Mutating a minibinder against a Raoultibacter MarR family regulator

The target was a MarR family winged helix-turn-helix transcriptional regulator from Raoultibacter.

Target sequence: MQYVPTDSTQRQLLRSLSYFSVRLKYVERKSFFGLSGRQVLLLASLCSFDEPPSLGELSEANGASHQNIKQILLKLEKAGYVTIRPDEHDNRALLVEPTDMGRNLAVLYNEKIDEVINHLFENISEKDAATCVAVVEKLREGLKELL

Starting minibinder sequence: MSELERRDVEKLIRAASAYISQLEEIEREGETARSAETLRHLAELFLDIVRAVYRRHRASGGEVGRIAEEFLRNGDVGDVEDARRFRSRLRRLL

Modelled complex:
Amino acid sequence: MQYVPTDSTQRQLLRSLSYFSVRLKYVERKSFFGLSGRQVLLLASLCSFDEPPSLGELSEANGASHQNIKQILLKLEKAGYVTIRPDEHDNRALLVEPTDMGRNLAVLYNEKIDEVINHLFENISEKDAATCVAVVEKLREGLKELL
Amino acid sequence: MSELERRDVEKLIRAASAYISQLEEIEREGETARSAETLRHLAELFLDIVRAVYRRHRASGGEVGRIAEEFLRNGDVGDVEDARRFRSRLRRLL
């Protein structure tokens, strides 16, 4: 058997998050019928806004760079799921709206995401899930400081 | 009705409503190659959701499971009236 020094909880967590992320992408490919998980999540995020968000607001909400978000949005726009237009009050900003087709798609994907989530969290309490959210948010803030 | 049944009834109503909305848009606007591809994806997602709810309720014999089973067995997913009847039956459970 392989000799391994005692591992810290911190190192175990980071490895587990990395492994989970890779495996989740595989499940997304099987579940989301021709869109990537990132495209689906961004479209769902967009549809949760009460008013059309800016590119910057979407970037912050999704934890991704402006360039990355814009590339995904351009693919969604080409597919007919979103429109991108200049902000009338700030011509340096872009506003994003879902189309009716994009909204219908987001609703069905959200219901499918719920099925995946229900399966994954079947034996996980809300308290433990909330603790994990808080921890991951702190880790995410710490990563921003290293960039 | 149990909390699980209520949630699944509401889930199916939301899914059916989005699918019906897309069918209605195509009837109004006419079909394009893009909208036809999107509709096919929406149909696959919708049926996948209906099947998941059916499987969850199959053993209990609950009404939501029977409605899902009837739609899967006898419904035409491409017919907006079949989707509307499915949604209507679900709404009556609430």

All structures and binding effects described here were predicted by computation, and none was measured.

The first candidate carried L42M, which was predicted to boost binding greatly. On the binder's second helix, Leu42 had rested against the target's Asn104, Leu105 and Leu108, and methionine kept the same neighbours, so the contacts alone did not explain the gain. Its longer, unbranched and more flexible side chain may have fitted this largely hydrophobic surface more closely. L42M was carried forward.

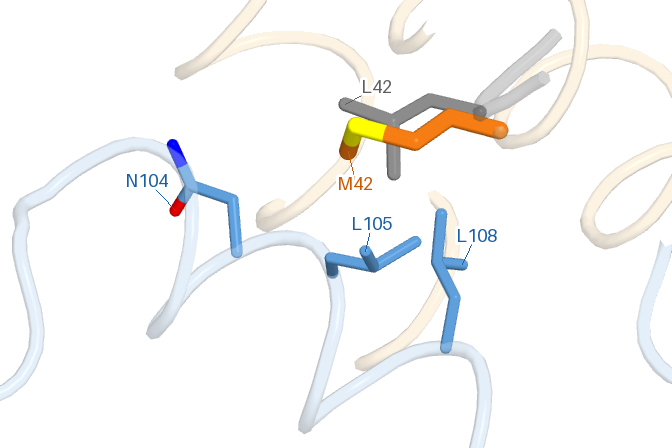
L42M beside target Asn104, Leu105 and Leu108, with the old side chain in gray, the new one in orange and the target's residues in blue. In every panel, a dashed line is a polar contact in that particular model; a bond that most other predictions lack is treated as absent in the text.

The predicted outcome of R14A was a less stable complex. Arg14, on the binder's first helix, had lain against the target's Glu111 and formed a salt bridge with it, whereas alanine only grazed target Val107 and Glu111. Losing both the charge and the reach probably accounted for the cost, and the arginine stayed.

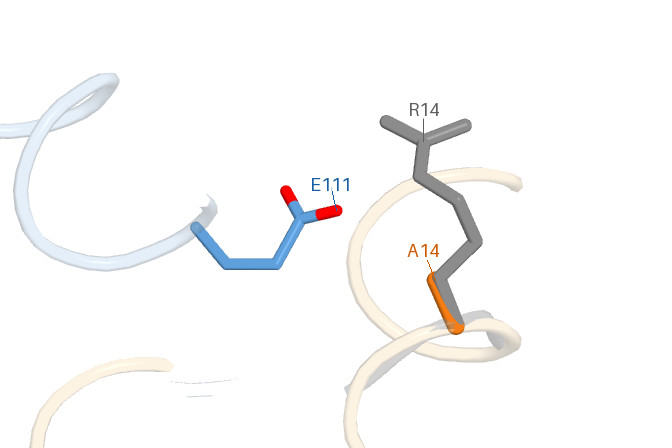
R14A with target Glu111.

Variant A18L, modelled against the target, showed a large loss in affinity. Ala18 on the binder's first helix had sat against target Asn104 and Val107; with leucine there, the binder could not be placed reliably. That left no new contacts to inspect, but the helix likely approached the target too closely to accommodate leucine. Alanine was retained.

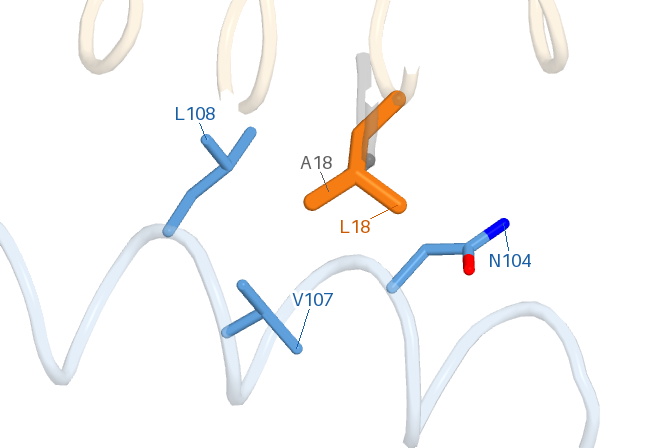
A18L with target Asn104, Val107 and Leu108.

In this binder, H41L was predicted to improve binding. His41 on the second helix had touched the target's Phe33 and hydrogen-bonded to its backbone. Leucine gave up that bond but lay against both Phe33 and Leu105 of the target, while elsewhere binder Lys11 lost its salt bridge to target Asp114. A nonpolar side chain between those hydrophobic residues was apparently worth more than the polar contacts lost. H41L joined L42M in the best design so far.

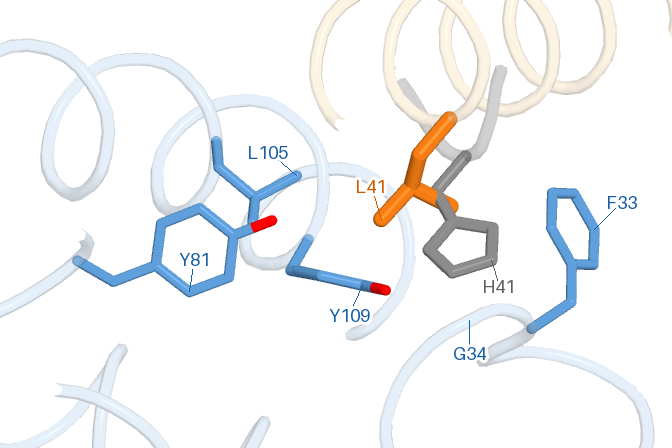
H41L among target Phe33, Gly34, Tyr81, Leu105 and Tyr109.

The computed outcome of A15V, A18V, D48Y and A52L together was a destabilized complex. On the binder's first helix, Val15 reached target Leu108 and Glu111, and Val18 added a contact with Leu108. On the second, Leu52 settled against target Glu115, and Tyr48 met target Ser31, Phe33 and Lys112. However, the salt bridge from binder Asp48 to Lys112 disappeared, as did binder Lys11's hydrogen bond to the Glu111 backbone. Those losses, or crowding at position 18, may have outweighed the extra packing, though no single mutation could be blamed. None was kept.

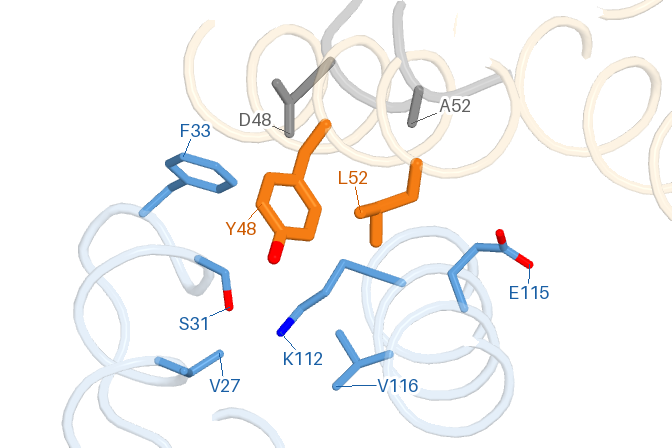
D48Y and A52L near target Ser31, Phe33, Lys112 and Glu115.

Variant M42K gave a large loss in predicted affinity. Binder Met42 had nestled against target Asn104, Leu105 and Leu108, and the lysine version yielded no dependable bound arrangement. Lysine is also long and flexible, so the likely problem was the cost of burying its charge beside the leucines. Methionine stayed.

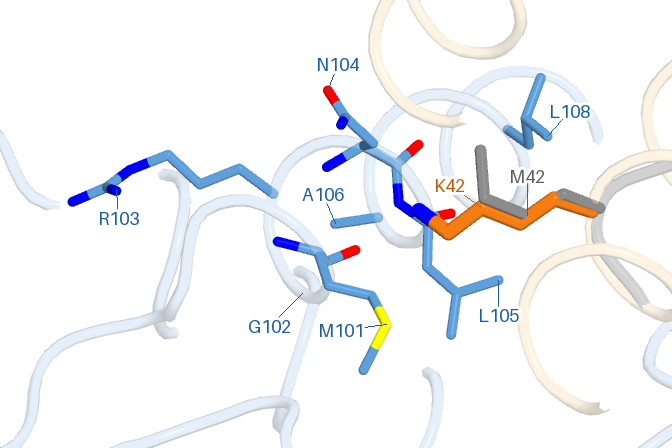
M42K laid onto the earlier design's pose, near target Asn104, Leu105 and Leu108.

In the next candidate, S21N, E44S, R55E and V80I were predicted to boost binding. Binder position 21 still only brushed target Asn104, and positions 55 and 80, on the second and fourth helices, made no lasting contact with the target before or after. Binder Ser44 touched target Phe33, as the glutamate had. Removing a charge beside that aromatic ring might have helped, but the contacts neither explained the gain nor singled out a mutation. All four entered the best design so far.

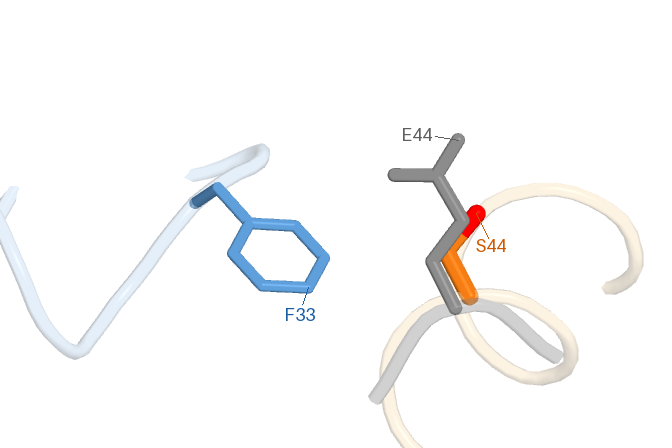
E44S beside target Phe33.

The predicted outcome of V9T, R34P, T38A and G75A was a much less stable complex. On the binder's second helix, Arg34 had hydrogen-bonded to the backbone of target Lys78 and touched Ala79, while Thr38 had hydrogen-bonded to target Tyr81. Both bonds vanished: proline lay against target Met101, and alanine scarcely reached Tyr81. Binder positions 9 and 75 remained without stable target contacts. Loss of the polar anchors seemed the likeliest cause, although this candidate could not separate the effects. The set was dropped.

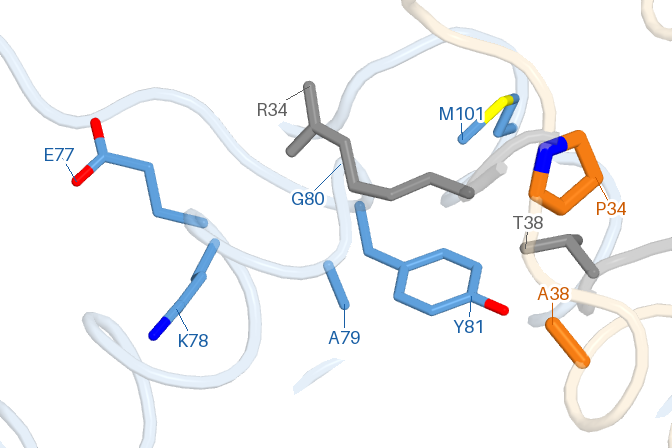
R34P and T38A near target Lys78, Ala79, Tyr81 and Met101.

The variant combining R34Q, S44G, D48E and I49R showed a large loss in computed affinity. Along the binder's second helix, Gln34 preserved the bond to target Lys78 and Glu48 the salt bridge to target Lys112, but Gly44 almost let go of target Phe33. Binder Ile49 had fitted against target Leu108, Glu111 and Lys112. Arginine there engaged only Glu111, bonding to its backbone, while binder Lys11 lost its hydrogen bond and salt bridge to that residue. Arginine may have displaced the lysine, and glycine may have weakened the helix, but neither was tested alone. Nothing was carried forward.

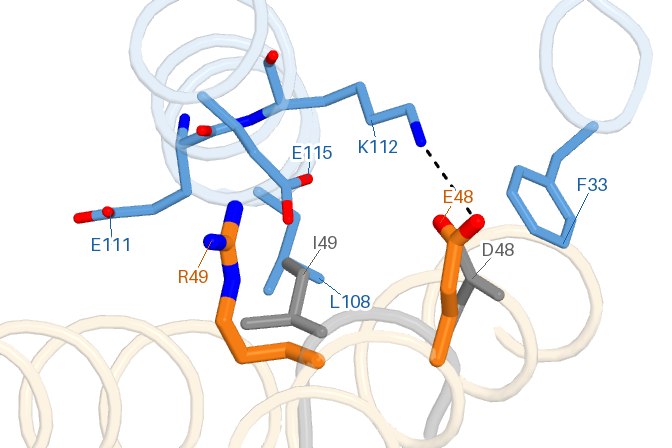
I49R and D48E with target Phe33, Leu108, Glu111, Lys112 and Glu115.

In this binder, R66K did not appreciably alter predicted binding. Position 66 lay on the third helix, where neither side chain held a contact with the target, and the swap preserved the charge. Small packing gains elsewhere brought no clear benefit, so the best design so far kept its arginine.

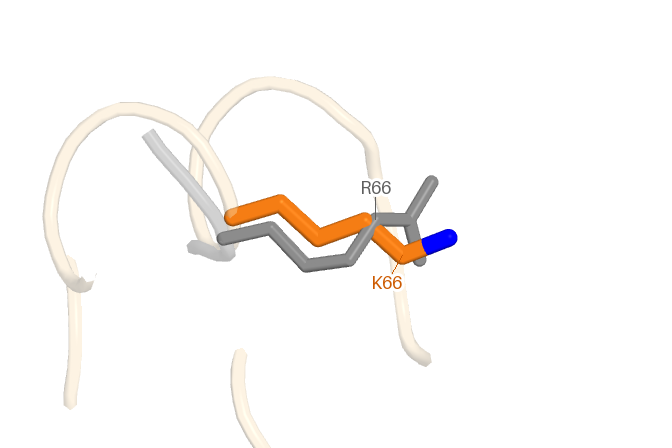
R66K, with no target residue close enough to be drawn.

The modelled outcome of R34P alone was a strongly destabilized complex. Binder position 34 again traded its bond to the target's Lys78 backbone and its contact with Ala79 for a contact with Met101. Proline cannot donate a hydrogen bond and may also have distorted the helix. This mutation was therefore enough to cause a loss like that of the earlier set containing it, though that did not show T38A to be harmless. It was discarded.

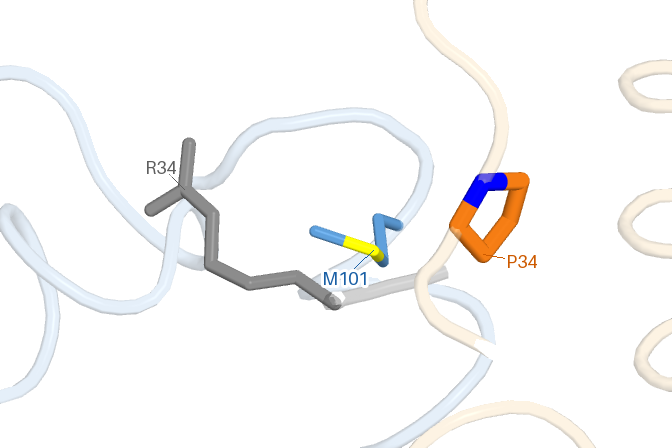
R34P near target Met101, with the old binder laid onto the new pose.

The variant with R7T, A18Y, N21F and R34T suffered a large loss in predicted affinity. Binder Arg7 and Asn21 had only skimmed the target, whereas Ala18 had sat against target Asn104, Val107 and Leu108, and binder Arg34 had held the target's Lys78 backbone. No trustworthy complex emerged after the changes. A tyrosine too large for position 18 would agree with the A18L result, but the other mutations could have contributed. All were set aside.

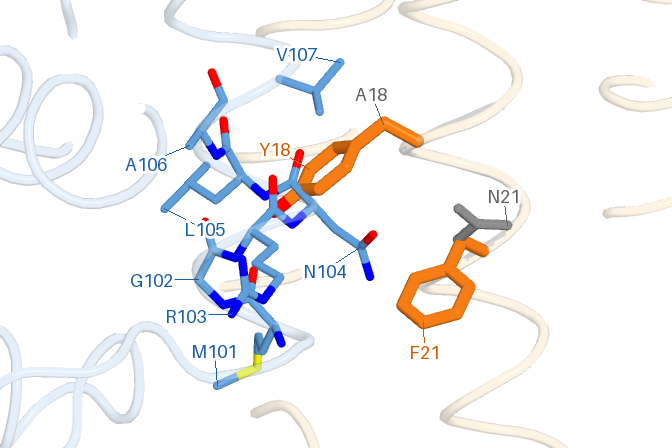
A18Y and N21F laid onto the earlier design's pose, along target Met101 through Val107.

In this binder, Q22V was expected to reduce binding. Gln22 on the first helix had touched target Met101 and hydrogen-bonded to Asn104. Valine touched both but had no amide to make the bond, and binder Thr38 also lost its hold on target Tyr81. A new hydrogen bond from binder Asn21 to target Asn104 apparently did not compensate. Glutamine was retained.

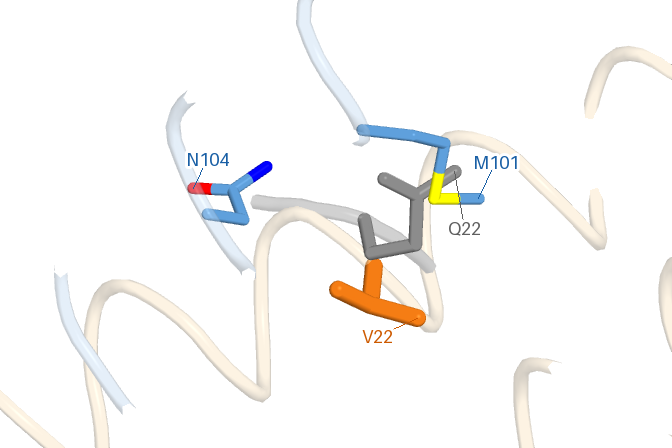
Q22V with target Met101 and Asn104.

The predicted outcome of R56H was a weaker complex. Arg56 on the binder's second helix had formed a salt bridge with target Glu115, while histidine, shorter and mostly uncharged, made no persistent contact. Binder Lys11 also lost its hydrogen bond and salt bridge to target Glu111. This acidic patch seemed to need long, positive side chains, and arginine stayed.

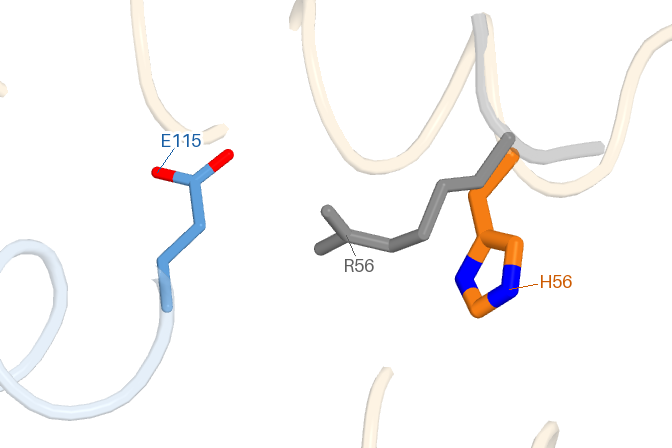
R56H with target Glu115.

Variant E25L, modelled against the target, showed essentially no change in affinity. Glu25 on the binder's first helix had sat against the similarly charged target Asp100. Leucine removed that pairing and touched both Asp100 and Met101 of the target. The repulsion may have been mild to begin with, perhaps screened by water. The mutation was not adopted.

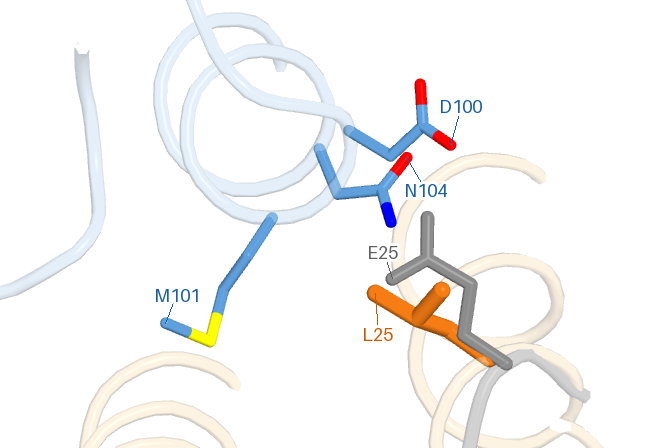
E25L with target Asp100, Met101 and Asn104.

In the following candidate, R7S, N21L, E25K and M42A were predicted to reduce binding sharply. On the binder's first helix, Ser7 lost a marginal contact with target Asn118, Leu21 leaned on target Asn104, and Lys25 met target Asp100 and Met101 without forming a salt bridge. Binder Ala42 hardly reached target Leu105 and Leu108, where methionine had been well seated. A gap there was a plausible cause, given how sensitive position 42 had been, although M42A was not isolated. The set was rejected.

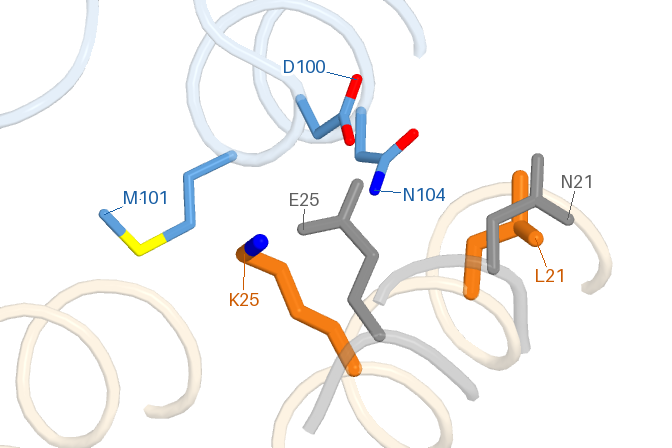
E25K and N21L with target Asp100, Met101 and Asn104.

The computed outcome of Q22Y, E25H, R34L and M42L was a far less stable complex. Binder Tyr22 and His25 both touched target Met101, but position 22 no longer bonded to target Asn104. Binder Leu34 lost the bond to target Lys78, and binder Leu42 kept target Leu105 and Leu108 but not Asn104. Binder Leu45 also came away from target Phe33 and Tyr109. Reversing L42M while removing hydrogen bonds probably imposed several costs at once, and none of the mutations was kept.

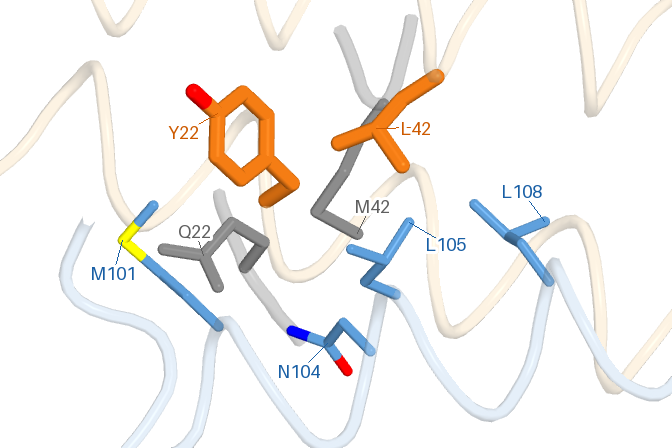
M42L and Q22Y with target Met101, Asn104, Leu105 and Leu108.

The best design overall carried S21N, H41L, L42M, E44S, R55E and V80I. Its interface was modelled with confidence, and it was predicted to bind far better than the starting design.

Final sequence: MSELERRDVEKLIRAASAYINQLEEIEREGETARSAETLRLMASLFLDIVRAVYERHRASGGEVGRIAEEFLRNGDVGDIEDARRFRSRLRRLL

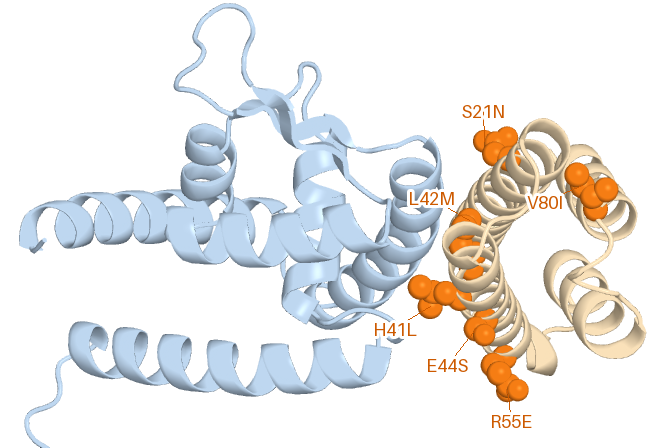
The whole final complex, with the target in pale blue, the binder in pale orange and the side chains that differ from the start as orange spheres.

The predictions favored a binder whose second helix laid hydrophobic side chains across the target's Phe33, Leu105, Leu108 and Tyr109. Methionine at binder position 42 and leucine at 41 each helped individually, with Leu45 and Ile49 completing that surface. Beside them, the first helix did best with a small alanine at position 18.

Around this core, the predictions favored hydrogen bonds from binder Gln22, Arg34 and Thr38 to the target's Asn104, Lys78 backbone and Tyr81, respectively. They also favored long, positive side chains at binder positions 11, 14 and 56, facing target Glu111 and Glu115, and the best design kept binder Asp48 paired with target Lys112. Binder positions 25 and 66 tolerated the single changes tried. The predictions argued against bulk at 18, proline at 34, a positive charge or probably a very small residue at 42, and giving up an established hydrogen bond or salt bridge at the rim merely to add nonpolar contact.